The target is a two-component system response regulator from Actinomycetes, possibly a single domain of it.

Target sequence: MTALHRVADGGTAIDPEVVAQLFARTRPDNNLDRLSPRGRVVLALMAEGLGNTAVAERLVVTEGAVHKHIRNIFAKLGLAPTDRTDRRVAAVLHYLDDAQRRA

Starting nanobody, numbered sequentially along the chain: QVQLQESGGGLVQAGGSLRLSCAASGSISRITQGGWYRQAPGKQREFVAISVRGATDYAGSVKGRFTISRDNAKNTVYLQMNSLEPEDTAVYYCNVHVSGRHYWGQGTQVTVSA

Modelled complex:
């Protein structure tokens, strides 16, 4: 029994199916190259751990503009809103996996 | 801990080029983000360029003329500024993210004469 299976049951919000989906199957038909330059920067900043306010400050834009970029990122990566998936986490993991493969 | 030294500013005629450098020293891990901002007299600071890992973006007014780059071996962020216009006149500030913190340079003056 891995800690991931127990954590999903214990209410830490990560479903084992979600974890398996994120690591194994969530990205083959989504291509980070289709993000705009601004979209790639926003995603890279999210992957550095910045929240929306910090991203807005770095780019000198409104938080509303950041929210719009993030929604566009989700759309381009095929991440639909569900109550089983944190799209922000999925997008960051998608980004980090892609970066590792290109390295 | 981390010290930033900006250089490369000065006076240049319109149409000319300058290369700004922002070198980080001290107790340094790898620079993960670098950016350039500028402030003209009487105006608010505006975004110029940012580099985060392999992604870059620019303000619309400088796109195609300015290029941000980094040399992680030298812990330095650069801004190559080509086809300079009088409207580019400002104090230019670098910002870097290193060792979990953001650092700002002191600013370097760029003046573009007609």
């Amino acid at each position: 029994m891995t800690a991931l299976h127990r954590v999903a049951d214990g209410g830490t919000a990560i479903d084992p199916e979600v974890v398996a989906q994120l690591f194994a199957r969530t990205r083959p038909d989504n291509n980070l190259d289709r993000l705009s330059p601004r979209g790639r920067v926003v995603l890279a900043l999210m992957a550095e751990g910045l929240g929306n306010t910090a991203v807005a400050e770095r780019l000198v834009v409104t938080e509303g503009a950041v929210h719009k970029h993030i929604r566009n990122i989700f759309a381009k990566l095929g991440l639909a809103p569900t109550d089983r998936t944190d799209r922000r986490v999925a997008a960051v993991l998608h980004y980090l996996d892609d970066a590792q493969r290109r390295a | 801990q981390v010290q930033l030294q900006e250089s490369g500013g000065g006076l240049v005629q319109a149409g000319g080029s300058l290369r700004l450098s922002c070198a980080a020293s001290g107790s340094i891990s790898r620079i993960t983000q670098g950016g350039w901002y500028r402030q003209a007299p009487g105006k608010q600071r505006e975004f110029v360029a940012i580099s985060v890992r392999g992604a870059t973006d620019y303000a619309g007014s400088v796109k195609g003329r300015f290029t941000i780059s980094r040399d992680n071996a030298k812990n330095t962020v650069y801004l190559q500024m080509n086809s300079l216009e009088p409207e580019d006149t400002a104090v230019y500030y670098c910002n870097v993210h290193v060792s979990g913190r953001h650092y700002w340079g002191q600013g370097t003056q760029v003046t573009v004469s007609a």

All structures and binding outcomes described here come from computation rather than measurement.

## Variant 1: V52Y+A55W

Both edits enlarge small residues in the binder's CDR2. Val52 rests against the target's helical Ala44 and Leu45, and Ala55 against its Arg40 and Val41. When V52Y+A55W is applied, contact with the target should weaken sharply.

No reliable bound arrangement emerges. The likely difficulty is that aromatic rings need more room than this close approach to the helix allows. The starting design remains the parent.

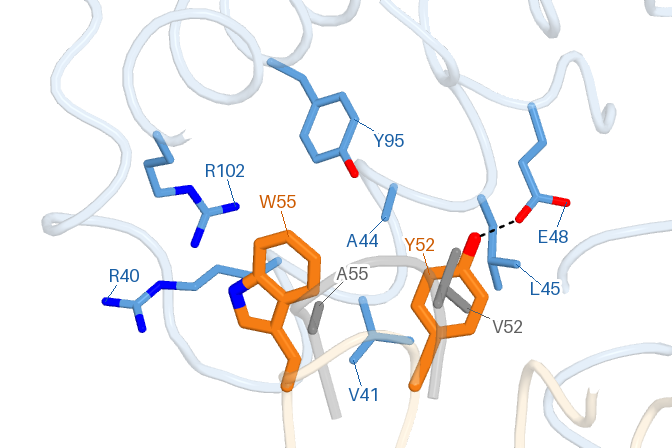
V52Y+A55W near target Arg40, Val41, Ala44 and Leu45, with old side chains in gray, new ones in orange and target residues in blue. The close-ups each come from a single predicted structure, whose polar contacts are dashed; the text follows the consensus of the predictions, so the two can differ.

## Variant 2: D57R+Y58R

In CDR2, Asp57 forms a salt bridge with target Arg38 and touches target Pro37 and Val41, while the binder's Tyr58 only grazes Arg38. If D57R+Y58R goes ahead, the parent is predicted to be by far the better binder.

The variant cannot be placed with confidence. Removing the acid and bringing positive charges toward Arg38 plausibly turns attraction into repulsion. Neither edit is kept.

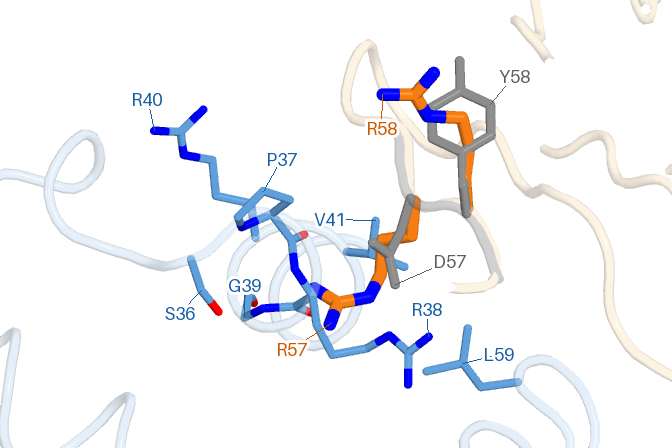
D57R+Y58R laid onto the parent's pose, near target Pro37, Arg38 and Val41.

## Variant 3: V52L+T56E

Binder Val52 lies against target Ala44 and Leu45, and Thr56, also in CDR2, brushes target Pro37 and Val41. If the binder undergoes V52L+T56E, its complex with the target is expected to form less readily.

The bound geometry is uncertain. Leucine may reach too far for the space valine fills, or glutamate may be ill suited to nonpolar neighbors. The parent stands.

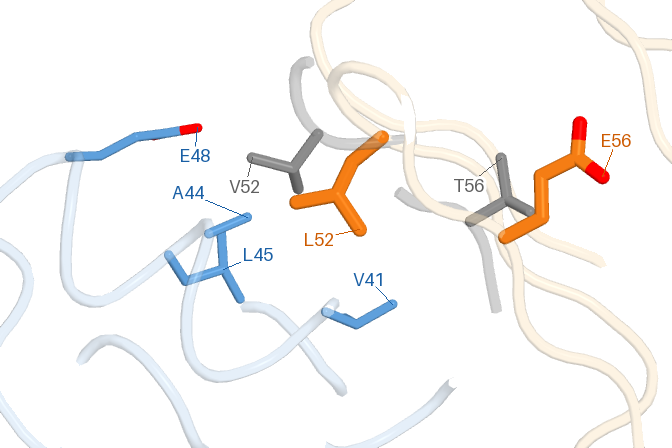
V52L+T56E near target Val41, Ala44, Leu45 and Glu48.

## Variant 4: R53G+H102F

Arg53 in CDR2 pairs with target Glu48 and leans on target Tyr95. His102 in CDR3 lies against target Arg58 and hydrogen-bonds to it. For R53G+H102F, the model expects binding to rise substantially.

Gly53 gives up the salt bridge and only skims Tyr95, while Phe102 keeps the packing against Arg58. Elsewhere, binder Ile50 gains contact with target Leu45, Val52 with target Val41, and binder Asn95 hydrogen-bonds to Arg58. Shedding the long arginine may let CDR2 settle against the helix, and a phenyl ring suits an arginine neighbor, but the two effects cannot be separated. This variant becomes the parent.

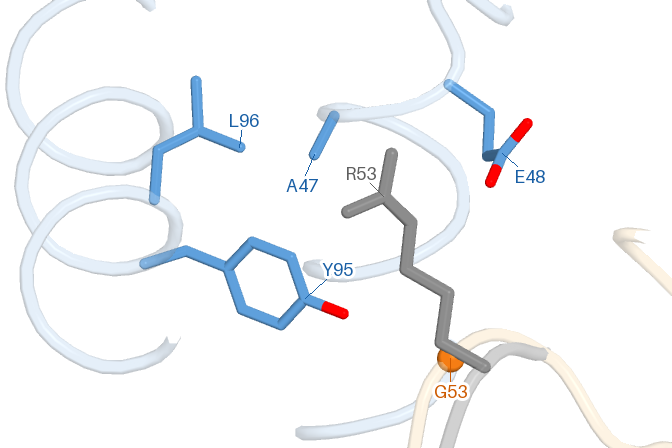
R53G near target Glu48 and Tyr95.

## Variant 5: Q33D+G54T

Gln33 in CDR1 touches target Glu48 and hydrogen-bonds to target Arg58. Gly54 in CDR2 makes only glancing contact with target Tyr95. As for Q33D+G54T, the binder ends up binding better in the prediction.

Asp33 forms a salt bridge with Arg58, although it also sits close to the like-charged Glu48. Thr54 merely brushes target Arg40. Binder His97 now hydrogen-bonds to Glu48 and the backbone of binder Asn95 bonds to Arg58, while Val52 loses target Val41. The richer polar network probably outweighs the repulsion. Both edits are carried forward.

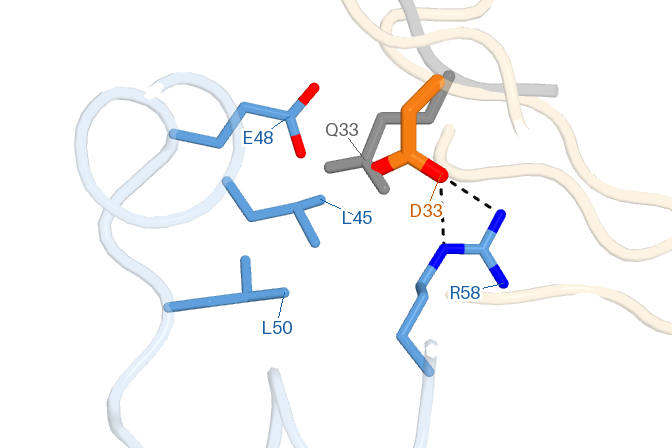
Q33D near target Leu45, Glu48 and Arg58.

## Variant 6: D57G+N95Q

Binder Asp57 touches target Pro37 and bridges to target Arg38. Asn95 in CDR3 hydrogen-bonds to target Arg58 through both side chain and backbone. When D57G+N95Q is applied, the modelled hold on the target should weaken greatly.

No dependable complex is obtained. Glycine cannot pair with Arg38, and glutamine's extra methylene may carry the amide past its partner, so both arginine contacts could suffer. The parent is retained.

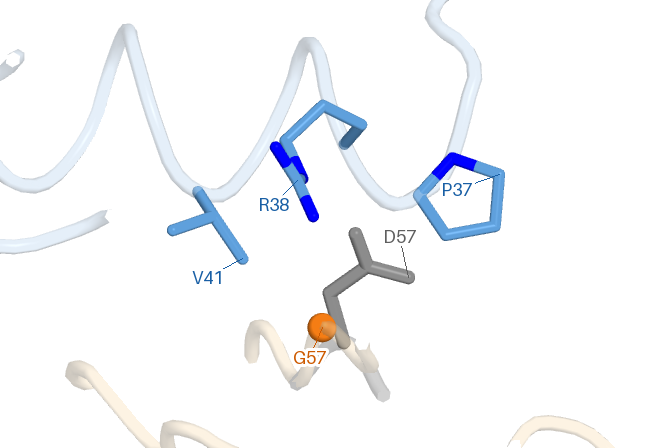
D57G near target Pro37, Arg38 and Val41.

## Variant 7: G34A+I50L

Gly34 in CDR1 is at the fringe of target Arg58. Ile50 in CDR2 nestles among the target's Val41, Leu45, Arg58 and Leu59. If G34A+I50L goes ahead, the parent is expected to remain the better binder.

Ala34 stays peripheral. Leu50 keeps Leu45 and Arg58 but loses Val41 and Leu59, and small packing gains by binder Asp33 and Asp57 apparently do not compensate. Since leucine and isoleucine are isomers, the lost contacts suggest that this patch is sensitive to branching. Both edits are dropped.

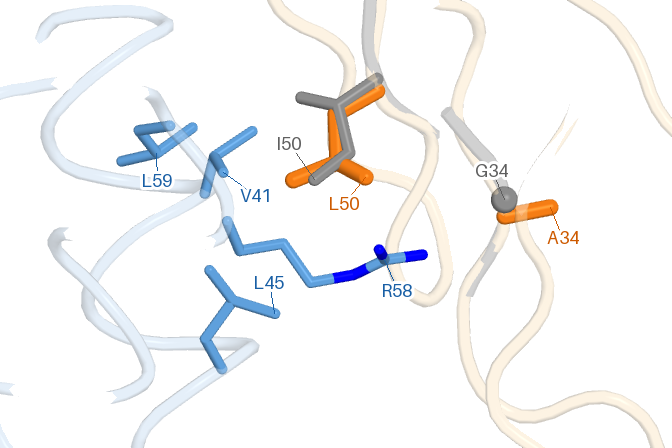
G34A+I50L near target Val41, Leu45, Arg58 and Leu59.

## Variant 8: D33E+D57P

Binder Asp33 bridges to target Arg58 beside target Glu48, and Asp57 bridges to target Arg38 beside target Pro37. If the binder undergoes D33E+D57P, its complex is predicted to form much less readily.

The model finds no convincing placement. Glutamate preserves the charge at 33, whereas proline removes it at 57 and constrains the backbone, making D57P the likelier cause. The parent is unchanged.

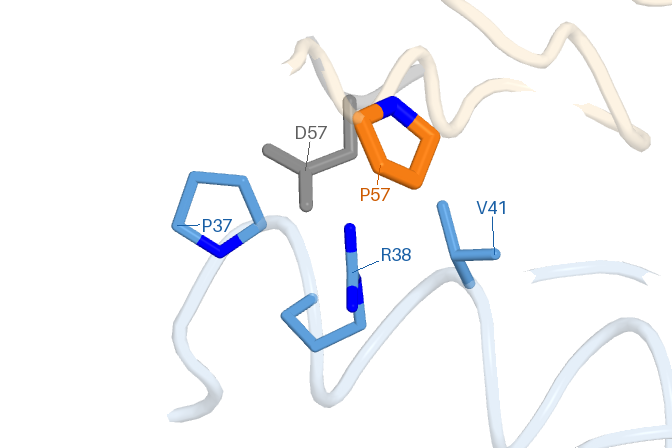
D57P laid onto the parent's pose, near target Pro37, Arg38 and Val41.

## Variant 9: D33N+F102Y

Binder Asp33 is attracted to target Arg58 but lies near the acidic target Glu48. Phe102 rests on the target's Leu50 and Arg58. For D33N+F102Y, the model expects binding to hold about level.

Asn33 hydrogen-bonds to both Glu48 and Arg58. Tyr102 keeps Arg58 but not Leu50, and binder His97 lets go of Glu48. Relief from charge repulsion may roughly offset the lost salt bridge and other contacts. With no clear gain, the parent stays.

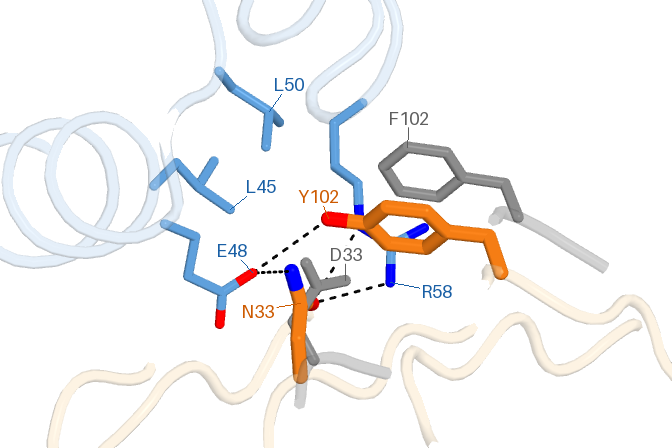
D33N+F102Y near target Glu48, Leu50 and Arg58.

## Variant 10: V52L+T56D

Binder Val52 now contacts the target's Ala44, Leu45 and Glu48, while Thr56 lightly touches its Pro37 and Val41. As for V52L+T56D, the binder ends up with far worse predicted binding.

Leu52 reaches Val41 but leaves Glu48, and Asp56 remains marginal. Binder Ile50 loses target Leu45, and Asp57 loses Pro37, hinting that CDR2 is displaced. As in variant 3, leucine at 52 arrives with an acid at 56, so either could be responsible. Neither is adopted.

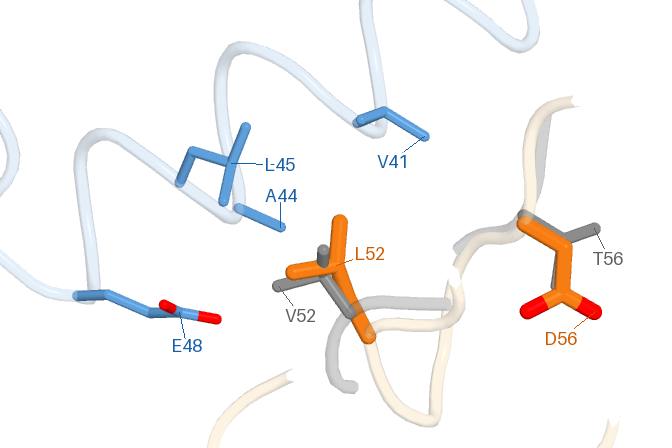
V52L+T56D near target Val41, Ala44, Leu45 and Glu48.

## Variant 11: D33T+G35S+G53P

In CDR1, Asp33 forms its salt bridge with target Arg58, which Gly35 just reaches. Gly53 in CDR2 grazes target Tyr95. When D33T+G35S+G53P is applied, contact with the target should weaken markedly.

No trustworthy pose results. Losing the charge at 33 is probably not the whole explanation, since the Asn33 variant held level. Threonine may fit less well, or replacing the glycines may crowd the interface or strain the backbone. The parent carries on.

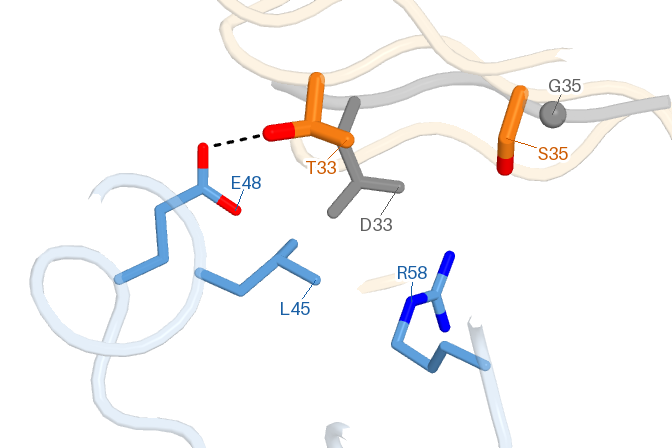
D33T+G35S near target Leu45, Glu48 and Arg58.

## Variant 12: T56Y+H97K+F102Y

Binder Thr56 skims target Pro37 and Val41. In CDR3, His97 touches and hydrogen-bonds to target Glu48, and Phe102 lies against target Leu50 and Arg58. If T56Y+H97K+F102Y goes ahead, the parent is predicted to be outperformed.

Lys97 forms a salt bridge with Glu48 and a hydrogen bond to its backbone, and binder Asp33 is no longer close to that acid. Tyr56 stays at the margin, Tyr102 keeps the phenylalanine's contacts, and Val52 regains target Val41. Better charge pairing around Glu48 is the most plausible reason, though no variant tests H97K alone. All three edits enter the new parent.

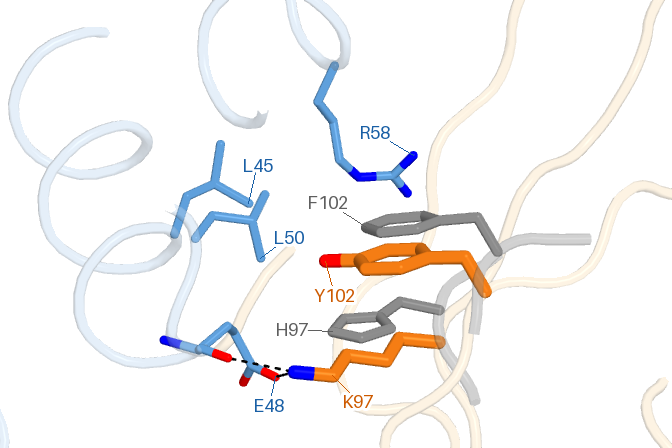
H97K+F102Y near target Glu48, Leu50 and Arg58.

## Variant 13: A55L+Y102Q

Binder Ala55 fits against target Arg40 and Val41, and Tyr102 against target Leu50 and Arg58. If the binder undergoes A55L+Y102Q, the modelled complex forms less readily.

Leu55 retains only Arg40, and Gln102 hardly reaches Arg58. Binder Asp33 is again near target Glu48, Thr32 loses its hydrogen bond to that residue, and Ile50 loses target Leu45. Extra bulk at 55 and the missing ring at 102 may each loosen the fit. The parent is kept.

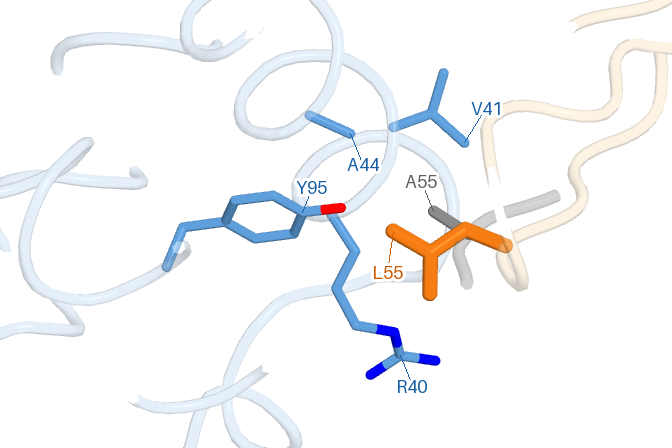
A55L near target Arg40, Val41 and Ala44.

## Variant 14: G35R+I50N

Binder Gly35 sits at the edge of target Arg58, and Ile50 fills the patch formed by the target's Val41, Leu45, Arg58 and Leu59. For G35R+I50N, the model expects binding to fall steeply.

The variant has no well-defined position on the target. Arginine would add bulk and like charge beside Arg58, and asparagine would put a polar amide on a largely hydrophobic surface. Both edits are discarded.

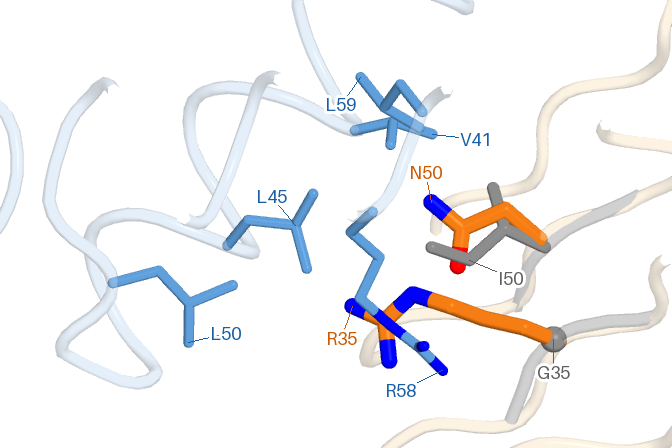
G35R+I50N laid onto the parent's pose, near target Val41, Leu45, Arg58 and Leu59.

## Variant 15: A55V+N95P+Y102Q

Binder Ala55 touches target Arg40 and Val41. Binder Asn95 hydrogen-bonds to target Arg58, and Tyr102 lies against Arg58 and target Leu50. As for A55V+N95P+Y102Q, the binder ends up binding much worse by computation.

Val55 preserves the alanine's contacts, but Pro95 makes no lasting contact and Gln102 only grazes Arg58. Binder Lys97 also loses its bond to the backbone of target Glu48. Stripping away partners of Arg58 probably accounts for much of the decline. The parent stands.

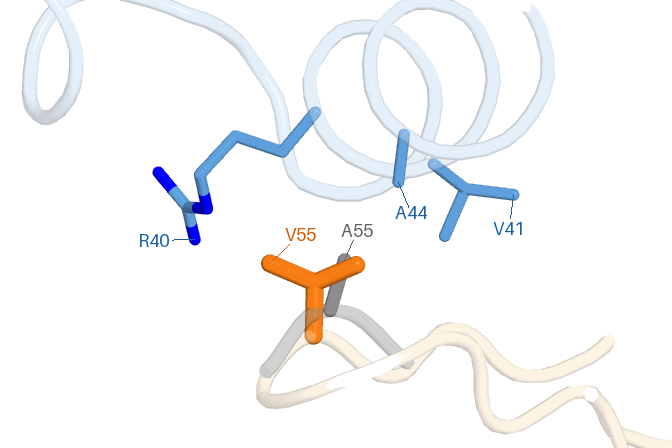
A55V near target Arg40, Val41 and Ala44.

## Variant 16: D33E+Y58S

Binder Asp33 both lies against target Arg58 and forms a salt bridge with it. The binder's Tyr58 makes slight contact with target Arg38. When D33E+Y58S is applied, contact with the target should weaken.

Glu33 keeps the salt bridge without the packing, and the Ser58 backbone hydrogen-bonds to Arg38. However, binder Ile50 and the Asn95 backbone lose contact with Arg58, and Thr32 loses its bond to target Glu48. The longer acid may disturb the arrangement around Arg58, although Y58S could contribute. Neither edit is kept.

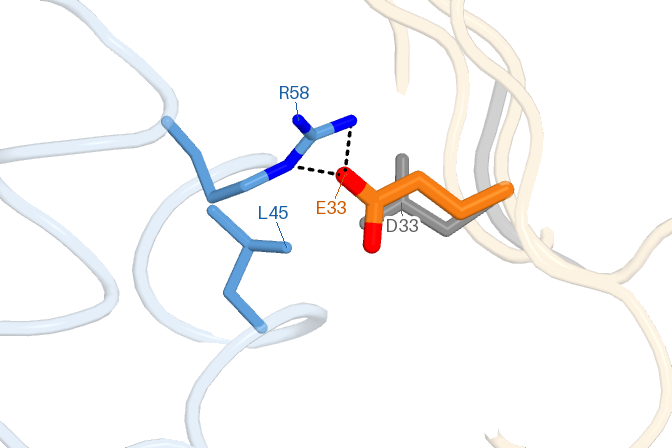
D33E near target Leu45 and Arg58.

## What the target wants

The best design overall is variant 12, which carries Q33D+R53G+G54T+T56Y+H97K+H102Y relative to the start. It is predicted to bind far better than the starting nanobody, with a confidently modelled interface.

Final sequence: QVQLQESGGGLVQAGGSLRLSCAASGSISRITDGGWYRQAPGKQREFVAISVGTAYDYAGSVKGRFTISRDNAKNTVYLQMNSLEPEDTAVYYCNVKVSGRYYWGQGTQVTVSA

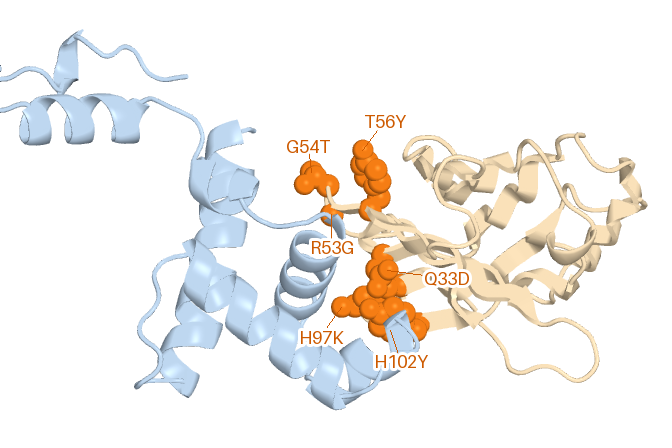
The final complex, with the target in pale blue, the binder in pale orange and side chains that differ from the start as orange spheres.

The predictions favor a binder that surrounds target Arg58 with a short acid at 33, asparagine at 95, an aromatic ring at 102 and the framework Tyr37. Asparagine at 33 also appears tolerable. On either side, they favor complementary charges: binder Asp57 for target Arg38, and binder Lys97, assisted by Thr32, for target Glu48.

The hydrophobic contacts seem to call for compact side chains. Binder Ile50, Val52 and Ala55 cover the helical surface around target Val41, Ala44 and Leu45, while framework Phe47 meets target Leu59 and Val60. Glycine serves at 53, and positions 54 and 56 make little direct contact.

Variants are predicted to fare worse when they enlarge 52 or 55, replace Ile50, Asp57 or Asn95, lengthen the acid at 33, put an acid at 56, trade the ring at 102 for glutamine, or add side chains at 34 or 35. Because every variant combines edits, these cautions are inferences, firmest where the same pattern recurs.